# Substitutions in a minibinder against DinB

The target is the damage-inducible protein DinB from a Gemmatimonadota bacterium, possibly just one domain of it. The site combines helices bearing histidines and tryptophans, a stretch of strands, and loops with both charged and hydrophobic side chains.

Target sequence: MSLSAHLIAQLDAELDASKRVIERIPESMYAWQPHDKSFKALDLATHVANLISWGAMILTTEDLDFASEEMQNWKPPTADTAGEVLQLLEQNGAQVRGILGSMSDEDLETSWTMRMGEQIYSSDPRHFAFARWVLAHQAHHRGQLTVYLRLRDVPVPGIFGPSADETEM

Starting binder, 80 residues: GRFRDFLREFDEVAQRLYDDDAVSDEEMAELLEREAYRLAEEAAAEDDDDDDDDANETFNYFLEPAMMIIDALLRRRRRR

Backbone model:
């Protein structure tokens, strides 16, 4: 199996899992947060969807420079509804899947660098950076979001097996 | 802007701790996490007028890249 085929399979599984969690968020939860230092629920869901778009950056650039003008002007995406978040997730997923499908093992073995000007924080193969900063990172936040659902008495979907609310996956 | 200033200030502390051989990986991670939280709280406080939503957004979105930097530096240091 090529690296791209492996990553596409993982991406598709993650997109499905995140879709099933995000679609549970009722409007009454959008502005709710469990703590002052936590994301609000809709913002957290938007962050999950936006992290997929970081895949396009990792796969098509050589680095992320935190000192760059792009980072200076960067703003987090916003969405007004869970439905808009789901559209963002789908659009970002389709974009990244298309990019992965065009990439060879050599492309995915090419280093991607995270830095602040000349100070290098990391330089890893793109496949590693994608798996860590896109797939694992968004899954981390999806896990947080399932706790939000539980705290608000919203049924939690079964993702890696049954949940207390859902015994069939 | 403020995001750039936050990251530069955090990076200065991160480089000092990264270069200090007397600081263990675990100590570096703990100190950098505390510093990231402190700086994110300061940035959030500067956004505060009467709208807690702006402060919360600043705190969470500033904290994320700091945590990514900590992770990257820990992995790099363990390879030394």
């Amino acid at each position: 199996m090529s690296l791209s085929a492996h990553l596409i399979a993982q991406l598709d599984a993650e997109l499905d899992a995140s879709k099933r969690v995000i679609e549970r968020i009722p409007e009454s939860m959008y502005a709710w947060q469990p703590h002052d230092k936590s994301f609000k629920a809709l913002d957290l869901a938007t962050h999950v969807a936006n992290l997929i778009s970081w895949g396009a950056m990792i796969l098509t650039t050589e680095d992320l420079d935190f000192a760059s003008e792009e980072m200076q002007n960067w703003k987090p995406p916003t969405a007004d509804t869970a439905g808009e978040v789901l559209q963002l997730l789908e659009q970002n997923g389709a974009q990244v899947r298309g990019i992965l499908g065009s990439m060879s093992d050599e492309d995915l073995e090419t280093s991607w660098t995270m830095r602040m000007g000349e100070q290098i924080y990391s330089s890893d193969p793109r496949h590693f950076a994608f798996a860590r900063w896109v797939l694992a990172h968004q899954a981390h936040h999806r896990g947080q979001l399932t706790v939000y659902l539980r705290l608000r008495d919203v049924p939690v979907p079964g993702i890696f097996g049954p949940s207390a609310d859902e015994t069939e996956m | 802007g403020r995001f750039r200033d936050f990251l530069r200030e955090f990076d200065e502390v991160a480089q000092r701790l990264y270069d200090d051989d007397a600081v263990s990986d675990e100590e570096m991670a703990e100190l950098l996490e505390r510093e990231a939280y402190r700086l994110a709280e300061e940035a959030a406080a500067e956004d505060d007028d009467d709208d807690d939503d702006d402060a919360n957004e600043t705190f969470n979105y500033f904290l994320e890249p700091a945590m990514m930097i900590i992770d990257a530096l820990l992995r790099r240091r363990r390879r030394r």

However plausible they look, the structures and binding effects here are all computed, not measured. Each design modifies the running best, initially the starting binder.

## Helix 3 and its neighbours

It would seem that E64D + M68E + R76L leaves predicted affinity far lower. Beforehand, binder E64 hydrogen-bonds to target H47, H137 and H141, binder M68 rests against target W54, M114 and W133, and binder R76 bonds to the backbone of target I120. The variant cannot be placed reliably, so its contacts are unknown. A charge in methionine's hydrophobic niche could be costly, but no substitution is isolated. All are dropped.

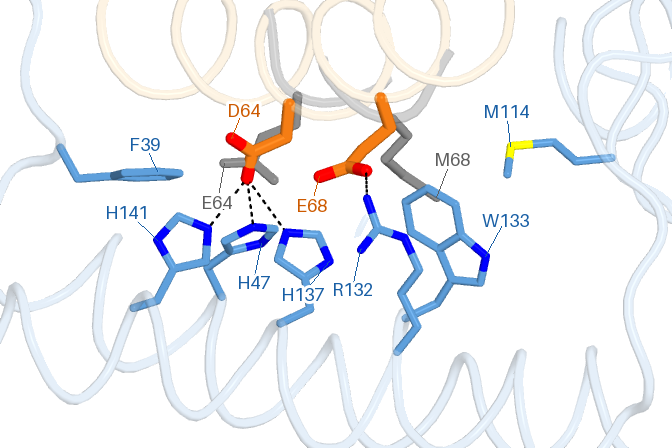
Binder E64D and M68E, with old side chains gray and new ones orange, beside target H47, M114, W133, H137 and H141 in blue. Only one of the repeated predictions is pictured each time, with dashes for its possible hydrogen bonds; the text goes by what most predictions agree on, which may be fewer bonds.

The binder with R4M + D11H + Y37E is expected to bind more avidly than the running best. Binder M4 trades arginine's hydrogen bond to the backbone of target A67 for packing, and still touches target Q72. Binder H11 keeps aspartate's contacts with target M116 and Y121, including the bond to the tyrosine, and adds target Q119. Binder E37 forms a salt bridge with target K37, where tyrosine had no lasting contact. Any of these might outweigh binder L7 losing target M116, and all carry forward.

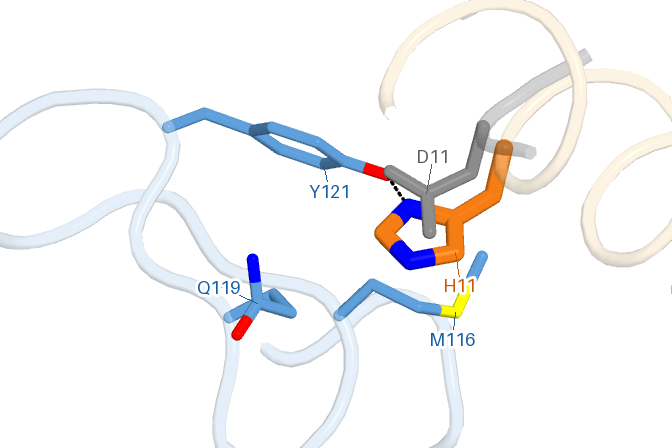
Binder D11H beside target M116, Q119 and Y121.

The model says E57R strengthens the interface. Glutamate only touched target P76, while arginine also reaches target T78 and forms a salt bridge with target D43. A long, positive side chain probably suits this acidic neighbour better than another acid does. R57 joins the running best.

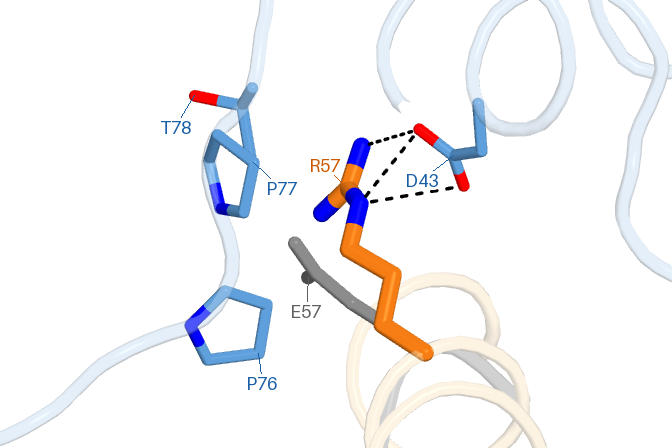
Binder E57R beside target D43, P76, P77 and T78.

Predicted affinity appears lower with R8V + Y61M + E64M. Binder position 8 is marginal with either residue. Binder Y61 lay against target F39, H47, W74, P76 and P77, of which methionine keeps only P76. Binder M64 touches target W54 and H137 but loses glutamate's bonds to the histidines. Lost aromatic packing, lost hydrogen bonds or both could be responsible, and the set is discarded.

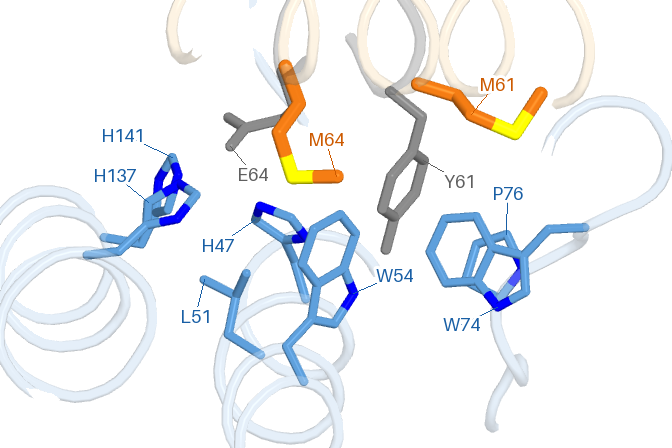
Binder Y61M and E64M among target H47, W54, W74, P76, H137 and H141.

With F3L + N56E, the modelled binder should bind about as avidly as the running best. Binder L3 keeps target W74 but loses target M71. Binder N56 bonded to the backbone of target D36, S38 and K40; glutamate retains the K40 bond and adds packing, but sits near the like charge of target D43. Gains and losses may cancel, and neither substitution is kept.

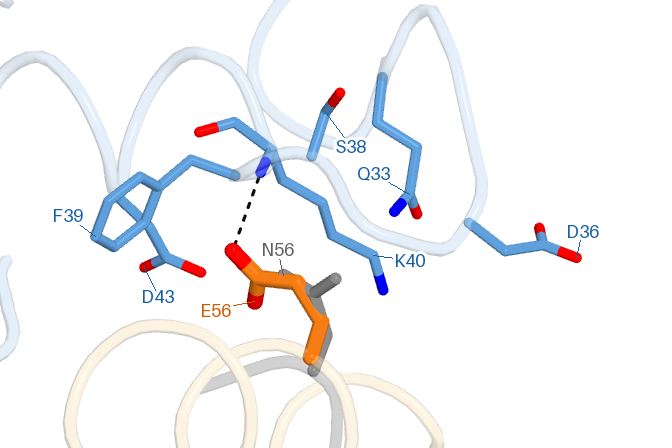
Binder N56E beside target D36, S38, F39, K40 and D43.

## Helix 1, the strands and the histidines

According to the model, H11V greatly weakens the interface. Valine still touches target Y121 but loses the hydrogen bond to it, along with target M116 and Q119. Binder F3 and M4 also shed contacts. A short, branched side chain probably lacks the reach and polarity to seat helix 1 here, so H11 stays.

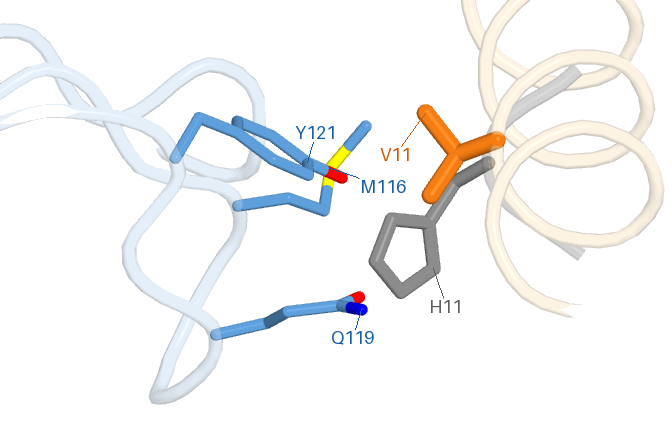
Binder H11V beside target M116, Q119 and Y121.

It would seem that Q15E + E64F sharply lowers computed affinity. Binder Q15 only grazed target Q119, and glutamate makes no lasting contact. Binder F64 packs against target H47, L51, W54 and H137, but its ring cannot reproduce glutamate's hydrogen bonds. As with methionine, hydrophobic packing looks like a poor exchange, though neither was tested alone. The pair is dropped.

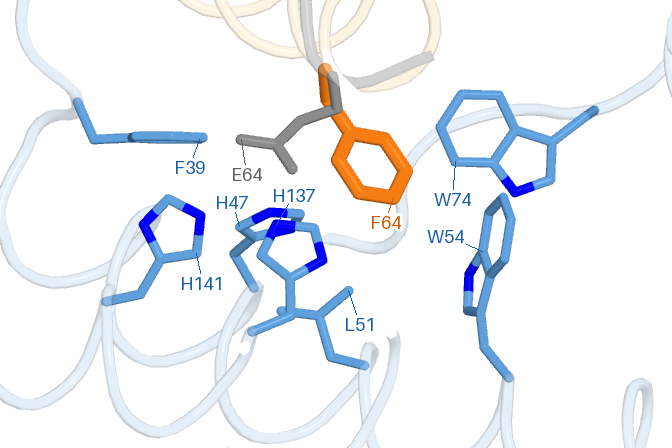
Binder E64F among target H47, L51, W54, H137 and H141.

The binder with R8E is predicted to bind about as avidly as the running best. Arginine skimmed target Q72 and M116, while glutamate settles against M116. Indifference to a charge reversal suggests a peripheral position, and R8 remains.

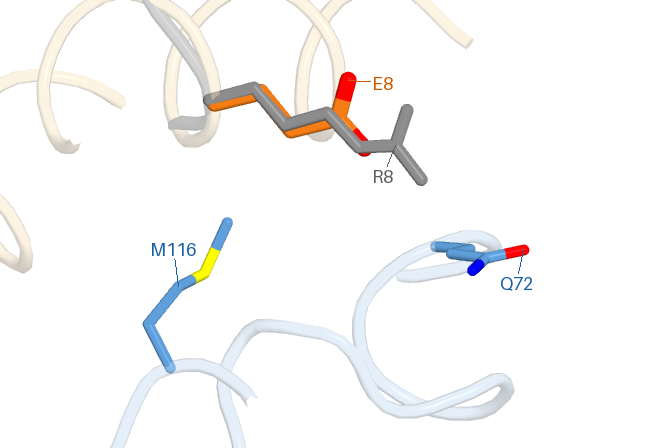
Binder R8E beside target Q72 and M116.

## The loops and the aromatic patch

The model says N56H + D71S weakens the interface. Binder H56 leans on target Q33 and K40 but loses asparagine's backbone bonds, perhaps because a ring fits this loop less neatly than a small amide. Binder S71 replaces the salt bridge to target R132 with a hydrogen bond and loses target W133. Either could contribute, and the running best is unchanged.

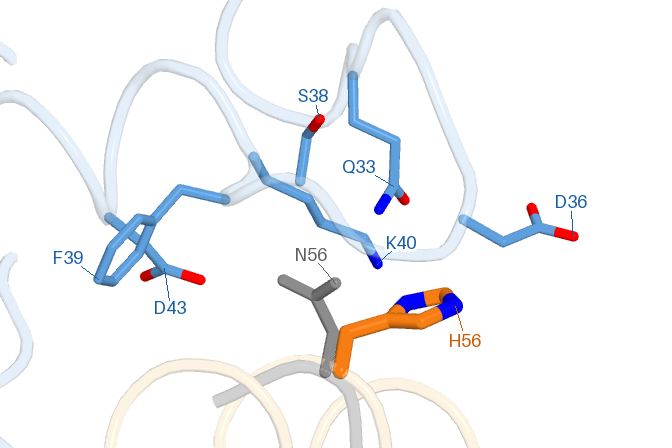
Binder N56H beside target Q33, D36, S38 and K40.

Predicted affinity comes out higher with G1N + Q15M. Binder N1 hydrogen-bonds to the backbone of target Q72, where glycine had no stable contact. Binder M15 lies against target Q119, which glutamine only brushed. The pair may secure helix 1 at both ends, though their shares cannot be separated. Both carry forward.

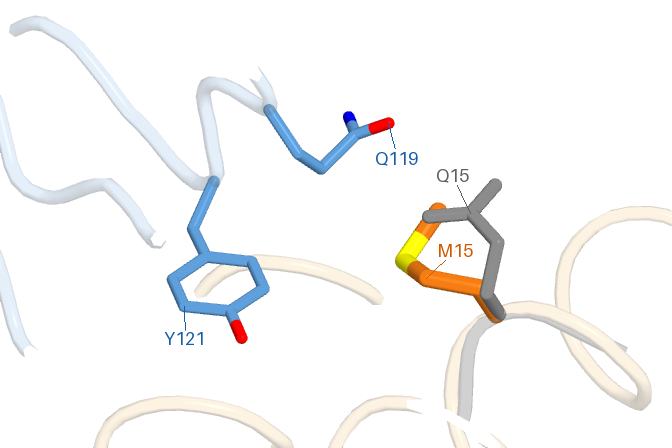
Binder Q15M beside target Q119 and Y121.

The binder with L31I + P65F + D71S should, by prediction, bind more avidly than the running best. Binder position 31 stays off the interface. Binder P65 touched only target F66, whereas phenylalanine also reaches target W54, M71 and W74. Binder S71 again hydrogen-bonds to target R132 in place of the salt bridge. Filling the hydrophobic patch is the likeliest explanation, although P65F is never tested alone. The whole set is kept.

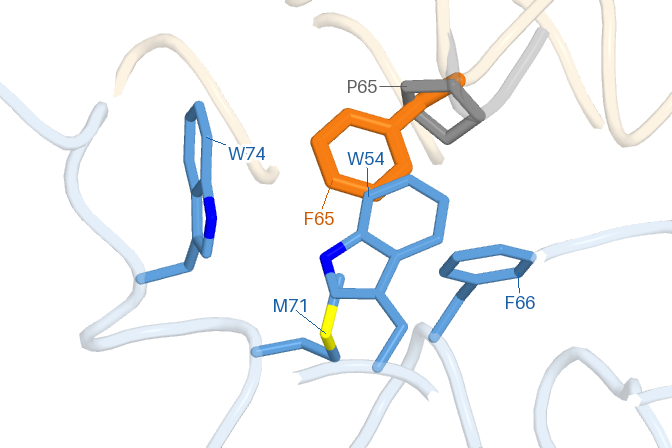
Binder P65F among target W54, F66, M71 and W74.

In the model, L7E + H11E + Y61S weakens the interface. Binder E7 gives up leucine's packing against target F66. Binder E11 still touches target Y121 but loses the hydrogen bond and histidine's other contacts, while binder S61 keeps none of tyrosine's. Each substitution removes packing, so the cost may be shared, and none is retained.

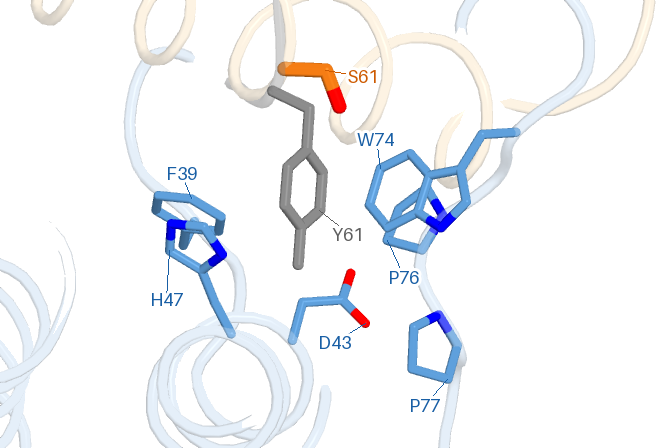
Binder Y61S beside target F39, H47, W74, P76 and P77.

## The histidine cluster and the rim

It would seem that M28F + A44V + E64D leaves predicted affinity about where it was. Binder positions 28 and 44 make no lasting target contact before or after. Binder D64 preserves the bonds to target H47, H137 and H141, though it loses target F39. The carboxylate therefore seems to matter more than chain length, which points to M68E or R76L as the trouble in the first design. The running best stands.

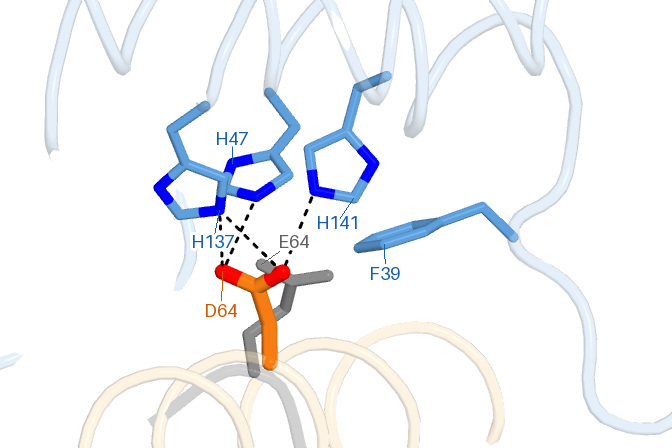
Binder E64D among target F39, H47, H137 and H141.

The binder with E12A + D51T + D52P is expected to bind about as avidly as the running best. Binder positions 12 and 51 stay clear of the target, and binder P52 loses aspartate's salt bridge to target K40. That bridge may be dispensable because binder D53 can pair with the same lysine. These substitutions are not adopted.

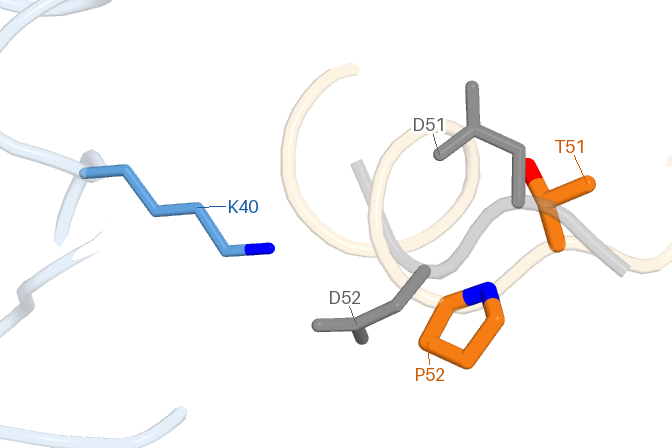
Binder D52P and D51T with target K40.

The model says F3M + A43H + R75Q leaves the interface about as strong as before. Binder M3 keeps target M71 and W74 and adds target Q72, while binder position 43 remains out of contact. Binder Q75 exchanges arginine's salt bridge to target D124 and packing against target F128 for a hydrogen bond and packing with target R132. These may be even trades, and none is carried forward.

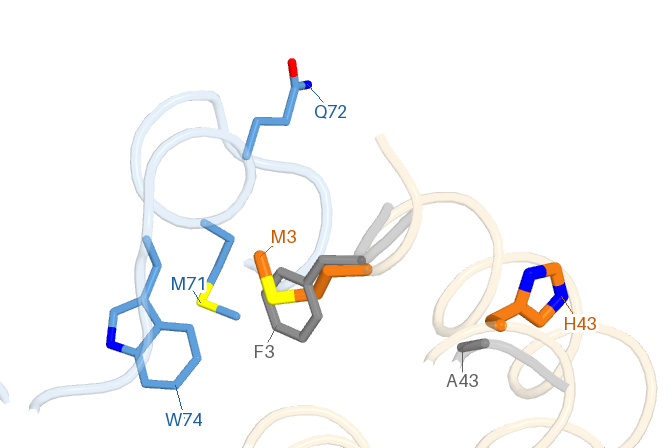
Binder F3M and A43H with target M71, Q72 and W74.

## The whole interface

The best design overall carries G1N + R4M + D11H + Q15M + L31I + Y37E + E57R + P65F + D71S and is predicted to bind far better than the start.

Final sequence: NRFMDFLREFHEVAMRLYDDDAVSDEEMAEILEREAERLAEEAAAEDDDDDDDDANRTFNYFLEFAMMIISALLRRRRRR

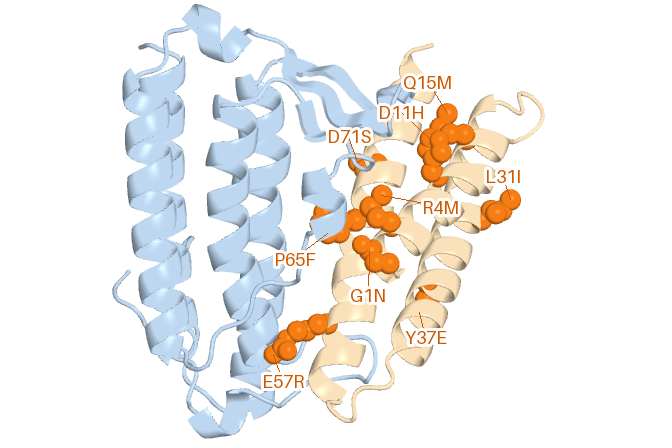
The final complex, with the target pale blue, the binder pale orange and side chains that differ from the start as orange spheres.

On binder helix 3, the predictions favor a carboxylate at 64 facing the target's histidines, flanked by aromatic residues at 61 and 65 and methionine at 68 for the surrounding hydrophobic surface. They also favor arginine at binder 57 opposite target D43, and a side chain at binder 56 that can hydrogen-bond to the target's loop backbone.

On helix 1, they favor histidine at 11 against target M116, Q119 and Y121, with hydrophobic packing from binder 3, 4, 7 and 15. Asparagine at binder 1 and an acid at binder 37 may help too. Of these preferences, only those at 11 and 57 have support from single substitutions; the others are inferred from combined changes.

The predictions argue against valine at binder 11, hydrophobic residues at 64, removing the ring at 61 and, more tentatively, acids at 7 or 68. Binder positions 3, 8, 52 and 75 appear tolerant of the replacements tried.